# Nanobody substitutions against an HNH domain-containing protein

The target is an HNH domain-containing protein from Actinomycetes, and the binder is a nanobody. All structures and outcomes here are computational predictions, with no experimental measurement of binding.

Target sequence: MTAPSIWDEEFITNWDEPLTRVHVSGRSMGWCEWCGKEKASEKHHRINRSQGGKWHPANIIDLCSADHREVTVNPEWAQSVGLSIPGHPQISPSAVPVRNRPNRQPDLWLHDNYLPAGKNTR

Starting nanobody: QVQLVESGGGLVQPGGSLRLSCAASRSISSILMLGWYRQAPGKERESVASHIIRTRPWYADSVKGRFTISRDNAKNTVYLQMNSLKPEDTAVYYCTTLEDEDGAFSWGQGTQVTVSS

Predicted starting complex, target first:
């Protein structure tokens, strides 16, 4: 009889900050999910916390310091590319891809890690 | 911090197979994510396969069905089994691990895989 392992697949229903950080880091492999060229250093809420944004892999994107700064100083642009999502009307972050990424990167669909990244896996 | 050493790369003909190994300097049973990425000259880095705790293994669409990530905790080794290799799989392959929730990553030095006729 084998004891349960942290490597066993589990349907996760109660995301919190520590678990979300692990899964976002695992998804990014430590690289900025905007530029793809710099190490990530900031876990960014696409829907910010004050507007109900949760610690959940679909709402959190891994960014380098420079791109995180750009989101802060350029909110209209950040929203246009899916790095920020308005809190009203309420929209699931899984429905808003990060698009127009530099260096010919494809659109990034952020999911709860139970579904593979890619088309039609919202 | 975990030190990682990749091995098992080489020259192989299209349709062939290789198994890459990634030896860790200490136990991998407490690591939170195991992964492989690759980079060919002049191209962007591509995440290939990963296994994050409490999920099933993930694979890039370009390798799904052909590549398998696995681990052997007793040997502190991560594997990437690569079958039905194609010339576009030619790259340096790197393994990576996530040691804790604070995002402390380790990366290896890479191993060259060349697929040509």
């Amino acid at each position: 009889m084998t004891a349960p392992s942290i490597w066993d697949e589990e349907f996760i229903t109660n995301w919190d900050e520590p678990l979300t950080r692990v899964h976002v880091s695992g998804r990014s492999m430590g690289w900025c999910e905007w530029c793809g060229k710099e190490k990530a250093s900031e876990k960014h809420h696409r829907i910010n916390r004050s507007q109900g944004g949760k610690w959940h892999p679909a709402n959190i994107i891994d960014l380098c310091s420079a791109d995180h700064r750009e989101v802060t100083v350029n909110p209209e642009w950040a929203q246009s590319v899916g790095l920020s999502i308005p809190g009203h009307p309420q929209i699931s972050p899984s429905a808003v891809p990060v698009r127009n990424r530099p260096n010919r990167q494809p659109d990034l669909w952020l999911h709860d890690n139970y579904l593979p990244a890619g088309k039609n896996t919202r | 911090q975990v030190q990682l050493v990749e091995s098992g790369g080489g020259l192989v003909q299209p349709g062939g197979s290789l198994r890459l190994s990634c030896a860790a300097s200490r136990s991998i049973s407490s690591i939170l994510m195991l992964g492989w990425y690759r980079q060919a000259p002049g191209k962007e880095r591509e995440s290939v396969a990963s296994h994050i705790i409490r999920t099933r293994p993930w694979y890039a669409d370009s390798v799904k069905g052909r590549f398998t990530i696995s681990r052997d905790n007793a040997k502190n080794t991560v594997y990437l089994q690569m079958n039905s290799l194609k010339p576009e799989d030619t790259a340096v392959y790197y393994c990576t691990t996530l040691e804790d929730e604070d995002g402390a990553f380790s990366w290896g030095q890479g191993t060259q895989v060349t697929v040509s006729s």

Residues are numbered sequentially along each chain, without an antibody numbering scheme.

The starting design lies across a target helix. Binder L32, M33, I52, I53, L98 and F105, drawn from all three CDR loops, cover the target stretch from V22 to G30. Binder L34, H51, I53 and R71 gather around target W7, while R54 and R56 form salt bridges with target E10 and E9, respectively. The framework also takes part, with binder E44 pairing with target K37 and binder R45 resting against target W31.

Each variant is built from the current lead and compared with it, beginning with this design.

## I31Y

Problem: What happens when a CDR1 isoleucine becomes tyrosine?

Solution: The modelled interaction gets weaker. Binder I31 only grazes target W7, and tyrosine merely brushes target I6 and W7, so the larger ring finds no firm seat. Binder W107 gains contact with target W31, and the contacts do not explain the decline.

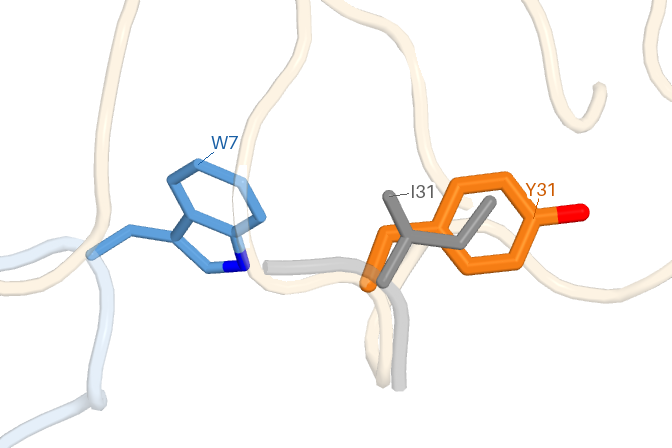
I31Y beside target W7, with the old side chain gray, the new one orange and target residues blue. Here and below, any dashes link polar atoms that lie close in one sampled model; a bond that most other predictions lack is treated as absent in the text.

## M33V/L34P

Problem: How do valine and proline fare side by side in CDR1?

Solution: The modelled interface deteriorates sharply. Valine keeps methionine's contact with target G26 but loses M29, while proline, like leucine, touches target W7. Proline lacks a backbone NH and may strain this segment, though its effect is not isolated.

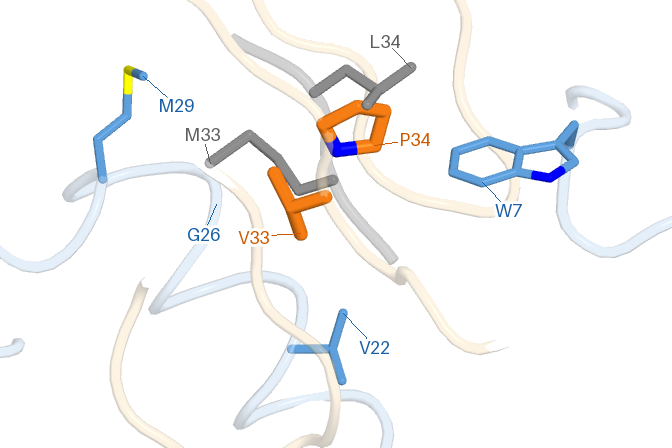
M33V/L34P with target W7, V22, G26 and M29.

## I52M/R54H

Problem: What follows from placing methionine and histidine in CDR2?

Solution: The modelled interaction gets much weaker. Methionine preserves the contacts with target H23 and G26. Histidine keeps only target I12, giving up arginine's salt bridge to E10, its contact with L19 and its backbone hydrogen bonds. A shorter, mostly neutral side chain plausibly suits this acidic loop poorly, but either substitution could contribute.

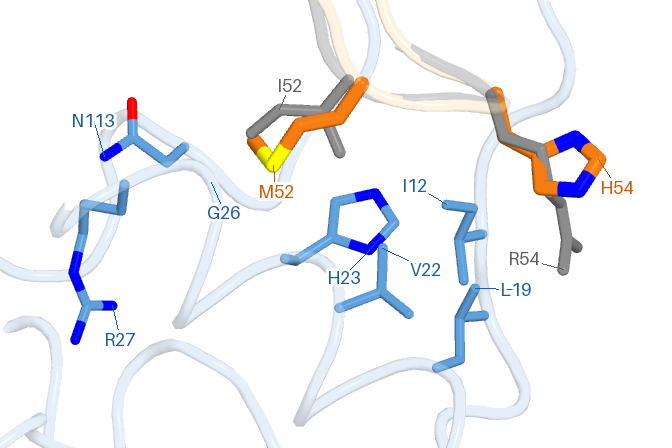
I52M/R54H with target I12, L19, H23 and G26.

## T55S/R56P

Problem: What is the effect of serine and proline at neighboring CDR2 positions?

Solution: The modelled interface improves, and this variant becomes the current lead. Serine settles against target Y114, whereas threonine only skimmed its surroundings. Proline trades arginine's salt bridge to target E9 for contact with F11 and Y114, aromatic partners suited to its nonpolar ring.

Binder R54 takes over the bridge to target E9, although it loses backbone bonds to I6 and E10. The backbone of binder I31 now hydrogen-bonds to target W7. The gain belongs to the pair.

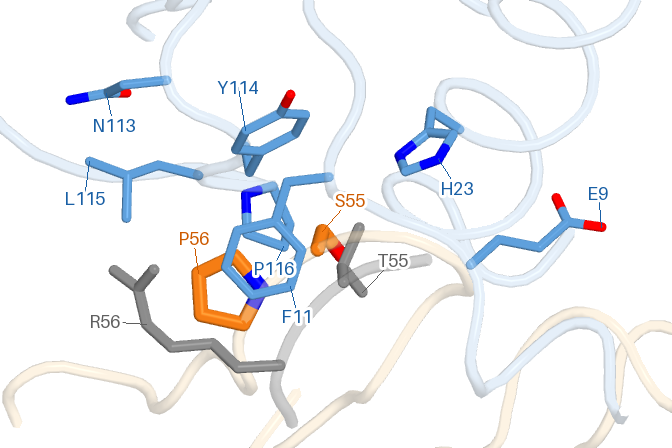
T55S/R56P with target E9, F11, H23 and Y114.

## I53V

Problem: Does removing one carbon from this CDR2 side chain matter?

Solution: Yes, the modelled interaction gets weaker. Valine retains contact with target I6 and W7 and the backbone hydrogen bond to H23, but no longer reaches V22. It probably underfills this hydrophobic patch.

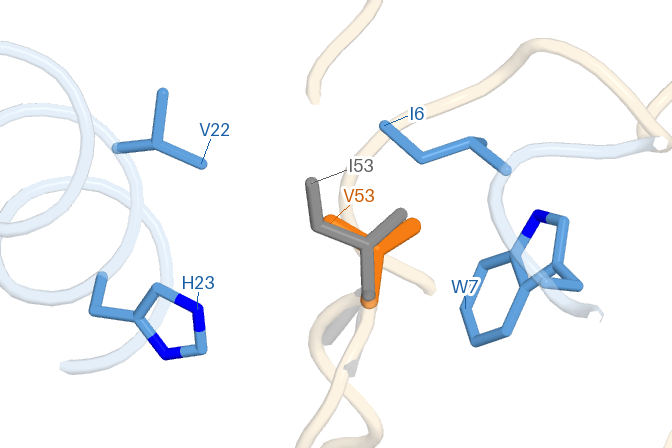
I53V with target I6, W7, V22 and H23.

## S30D/I53F

Problem: How does aspartate in CDR1 perform together with phenylalanine in CDR2?

Solution: The modelled interface deteriorates. Aspartate brushes target I6, where serine had no stable partner. Phenylalanine keeps isoleucine's contacts and also presses against target L19 and H23, but binder L98 and E101 lose target V22 and P18, respectively. The ring may displace its neighbors, although the added charge could also be responsible.

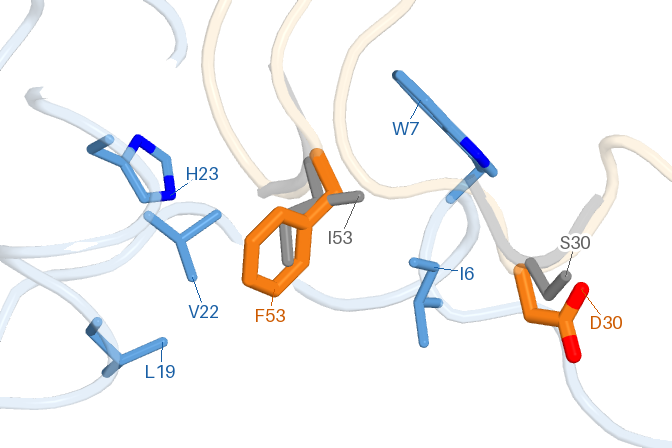
S30D/I53F with target I6, W7, L19, V22 and H23.

## S55I/L98Y

Problem: What comes of enlarging a side chain in both CDR2 and CDR3?

Solution: A much weaker modelled interaction results. Isoleucine still meets target Y114, and tyrosine still meets V22 and S25, but the nanobody shifts. Binder I31, L34 and H51 let go of target W7, while the framework gains contacts at target M29 and W31. Extra bulk at either position may push the binder out of register.

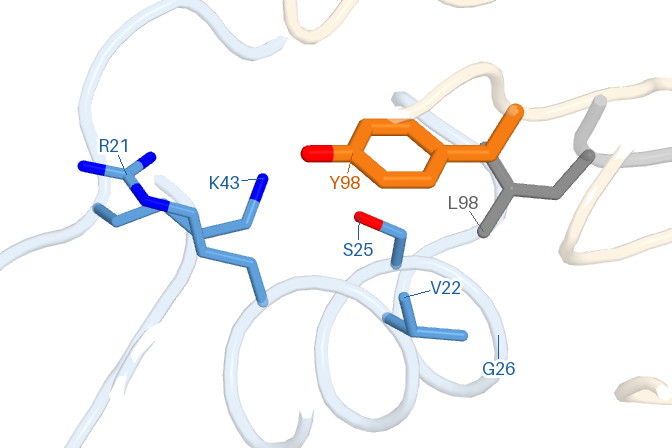
L98Y with target R21, V22, S25 and G26.

## I52M/T96A

Problem: What if methionine in CDR2 is combined with alanine in CDR3?

Solution: The modelled interface deteriorates markedly. Methionine again touches target H23 and G26, while alanine loses threonine's contact with M29. Binder E44 also loses target N103, and binder R45 loses target W31 and G36. Both I52M variants fare badly, which casts suspicion on that substitution without isolating it.

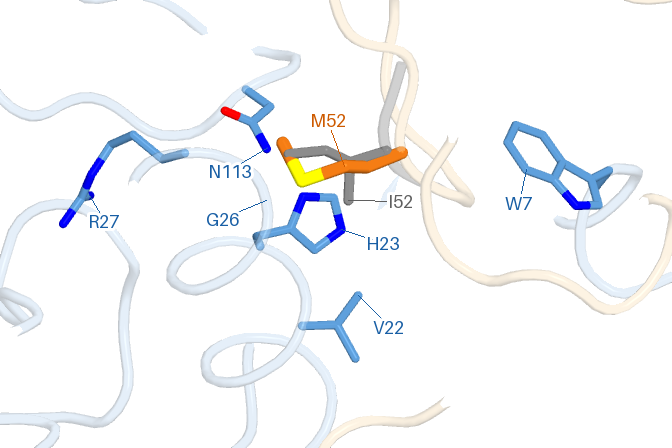
I52M with target V22, H23, G26 and R27.

## M33A/G103M

Problem: How does the design respond to removing a CDR1 methionine and adding one in CDR3?

Solution: The modelled interaction gets stronger, and both substitutions enter the current lead. Alanine retains just a glancing contact with target G26. The new methionine reaches target V22, supplying a hydrophobic side chain where glycine only skimmed S25.

Binder W107 gains a hydrogen bond to the backbone of target M29 and contact with G30. These additions may outweigh the contacts lost by binder S47, T96 and E101, but neither substitution can be credited alone.

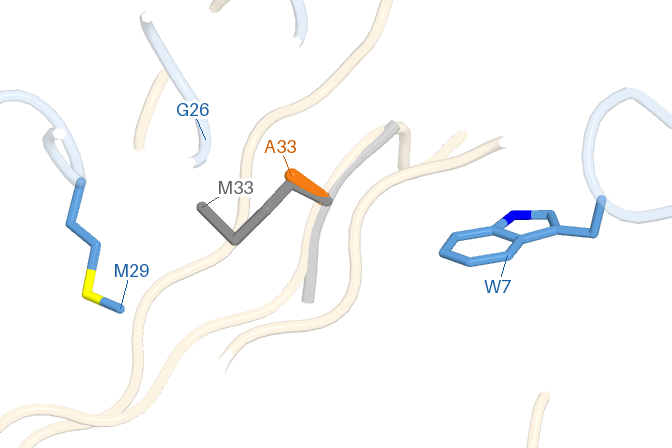
M33A with target W7, G26 and M29.

## P56Y

Problem: What does exchanging the CDR2 proline for tyrosine do?

Solution: It makes the modelled interaction weaker. Tyrosine keeps target F11, reaches L115 and P116, and replaces proline's contact against Y114 with a hydrogen bond between the backbones. The wider reach does not explain the loss. Proline's rigidity may help hold the loop in a useful shape.

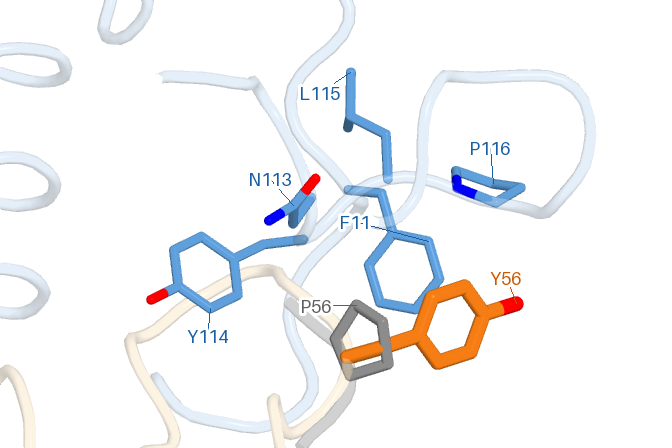
P56Y with target F11, Y114, L115 and P116.

## I52K/P56R

Problem: How does CDR2 fare with two added positive charges?

Solution: The modelled interface deteriorates severely. Lysine keeps target H23 and G26 and extends to Y114. Arginine abandons target F11 and Y114 and reclaims the E9 salt bridge from binder R54, while binder I31 loses its bond to target W7. This undoes much of the T55S/R56P arrangement, and partly burying lysine's charge may add a cost.

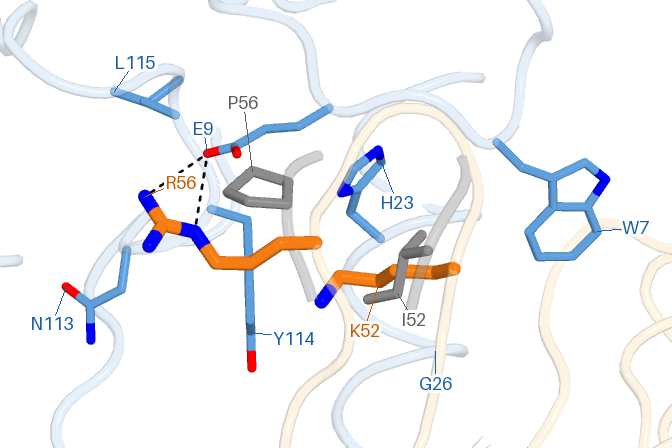
I52K/P56R with target E9, H23, G26 and Y114.

## G35R/I52V

Problem: What is the outcome of arginine in CDR1 with valine in CDR2?

Solution: The modelled interaction becomes far weaker. Glycine hardly met target M29, whereas arginine lies against it and hydrogen-bonds to the backbone of G26 and R27. Valine keeps target H23 and G26. However, binder R45 loses target W31 and G36, and binder W107 loses its bond to target M29. Arginine may wedge the framework away, though valine's share is unknown.

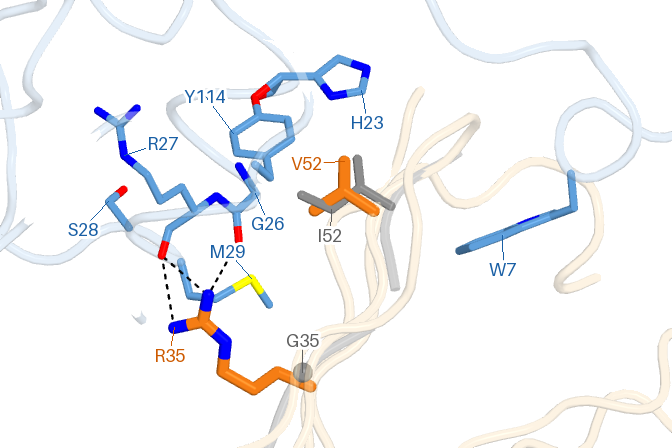
G35R/I52V with target H23, G26, R27 and M29.

## S55F

Problem: What happens when the CDR2 serine becomes phenylalanine?

Solution: The modelled interface deteriorates. The ring adds target H23 and N113 to serine's contact with Y114. Binder R54 regains its earlier backbone bonds but loses the salt bridge to target E9, and binder I31 loses its bond to target W7. A large side chain here seems to rearrange the surrounding loop.

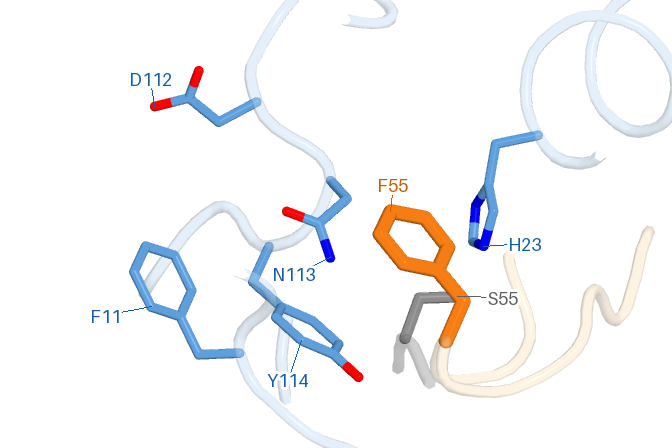
S55F with target H23, N113 and Y114.

## L32F/I53N

Problem: How do phenylalanine in CDR1 and asparagine in CDR2 work together?

Solution: The modelled interaction gets much weaker, and the nanobody cannot be placed reliably, so its new contacts are unknown. Both original residues touched target V22, and isoleucine also met I6 and W7. Polar asparagine probably suits that nonpolar surface poorly, and phenylalanine may crowd it.

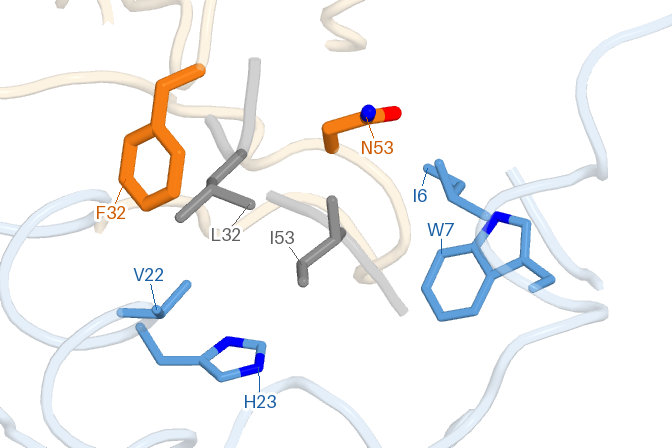
L32F/I53N with target I6, W7, V22 and H23.

## S55T/W58F

Problem: What results from two conservative substitutions in CDR2?

Solution: A weaker modelled interaction follows. Threonine leaves target Y114 for W15, H23 and N113. Phenylalanine meets target H111, whereas tryptophan lightly touched N113. Binder W107 also loses its hold on target M29 and G30. Small changes appear able to reposition the loop, though the two are not separated here.

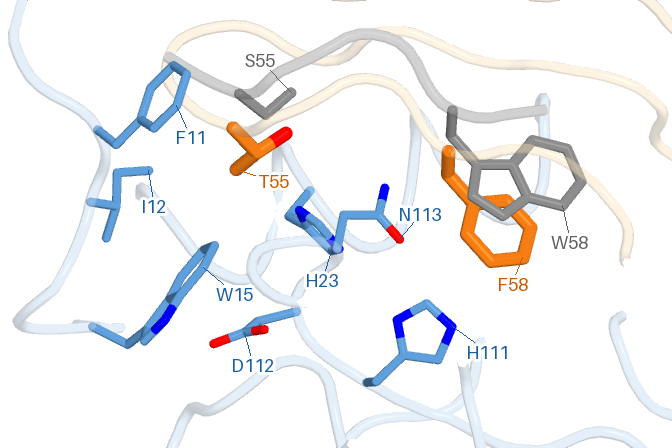
S55T/W58F with target W15, H23, H111 and N113.

## F105H

Problem: What is the effect of swapping a CDR3 phenylalanine for histidine?

Solution: The modelled interface improves, making this variant the current lead. Histidine preserves the ring contacts with target S25, M29 and G30 and adds hydrogen bonds to the backbone of S25 and G30. Its ring nitrogens likely satisfy polar groups that phenylalanine could only cover. Binder S47 and T96 also regain target M29, and binder M103 reaches target R21.

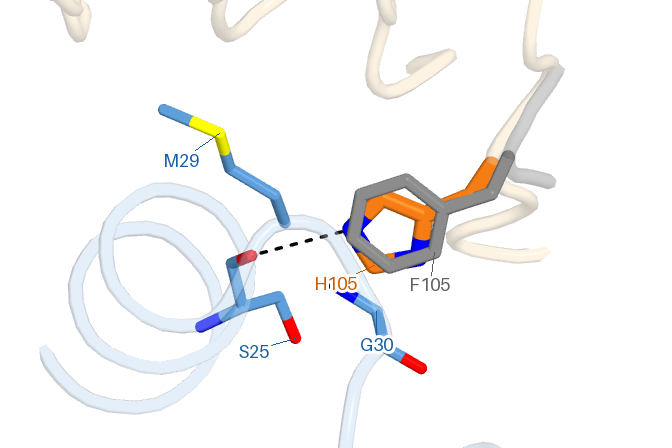
F105H with target S25, M29 and G30.

## S55T/H105F

Problem: What if these CDR2 and CDR3 positions return to their starting residues?

Solution: The modelled interaction gets weaker. Threonine keeps target Y114 and adds H23. Phenylalanine covers the same surface as histidine but cannot make its hydrogen bonds to target S25 and G30. Given the F105H result, that loss is a likely contributor, while threonine's part remains uncertain.

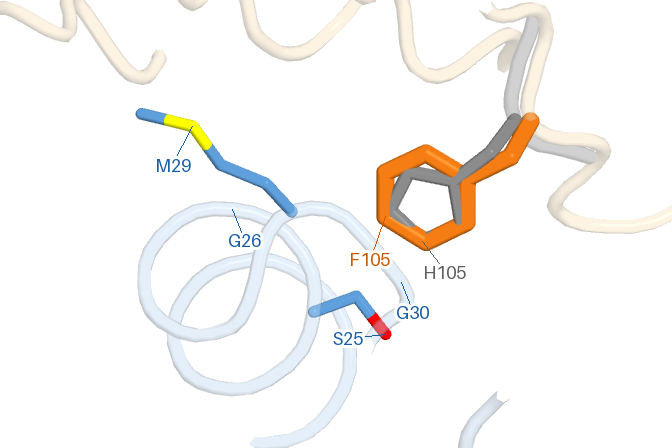
H105F with target S25, G26, M29 and G30.

## I52A/S55G

Problem: How does shrinking two CDR2 residues affect the design?

Solution: The modelled interface deteriorates greatly. Alanine keeps target H23 but loses G26, and glycine leaves Y114 to skim E9 and I12. The nanobody moves, gaining contacts at target R27, while binder I53 loses target W7 and V22 and binder I31 loses its bond to W7. Reduced filling and greater flexibility may together unseat the loop.

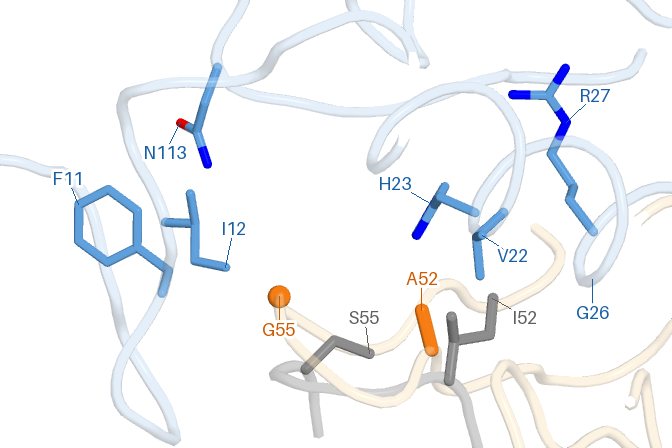
I52A/S55G with target I12, V22, H23, G26 and R27.

## T96M

Problem: What does methionine do in place of this CDR3 threonine?

Solution: The modelled interaction is essentially unchanged, and the current lead stays. Both residues touch target M29, while binder S47 loses that contact in the variant. The longer side chain seems tolerated without adding anything.

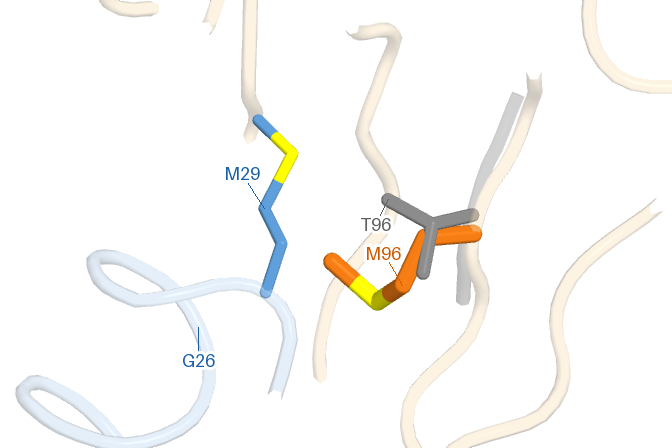
T96M with target G26 and M29.

## The final design

The best design overall carries M33A/T55S/R56P/G103M/F105H. Its modelled interaction is much stronger than that of the start, and its interface is predicted with confidence.

Final nanobody: QVQLVESGGGLVQPGGSLRLSCAASRSISSILALGWYRQAPGKERESVASHIIRSPPWYADSVKGRFTISRDNAKNTVYLQMNSLKPEDTAVYYCTTLEDEDMAHSWGQGTQVTVSS

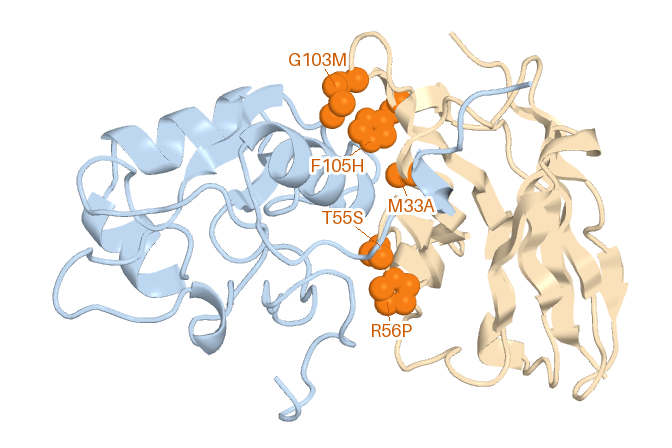
The final complex, with the target pale blue, the binder pale orange and side chains that differ from the start as orange spheres.

## What this target wants from a binder

The predictions favor a closely fitted hydrophobic center. Binder I53 spans target I6, W7 and V22, and valine falls short. Binder I52 covers target H23 and G26, and every variant replacing it fares much worse, although each carries a second substitution. Binder L32, L98 and M103 surround target V22, while L34, H51, R71 and the I31 backbone hold target W7.

At one edge, the predictions favor binder R54 against the acidic loop at target E9 and E10, with small S55 and rigid P56 beside target Y114 and F11. At the other, they favor a hydrogen-bonding ring, binder H105, against the backbone of target S25 and G30. Binder E44, R45 and W107 extend the interface across target M29 to K39, and position 96 accepts threonine or methionine.

The modelled results argue against aromatic bulk at binder positions 31, 55 and 56. Evidence from paired substitutions also discourages proline at 34, arginine at 35, a polar or bulky residue at 53 and tyrosine at 98. Extra local contacts often come with losses elsewhere, so the predictions favor side chains that add an interaction while leaving the contacts around target W7 and the framework in place.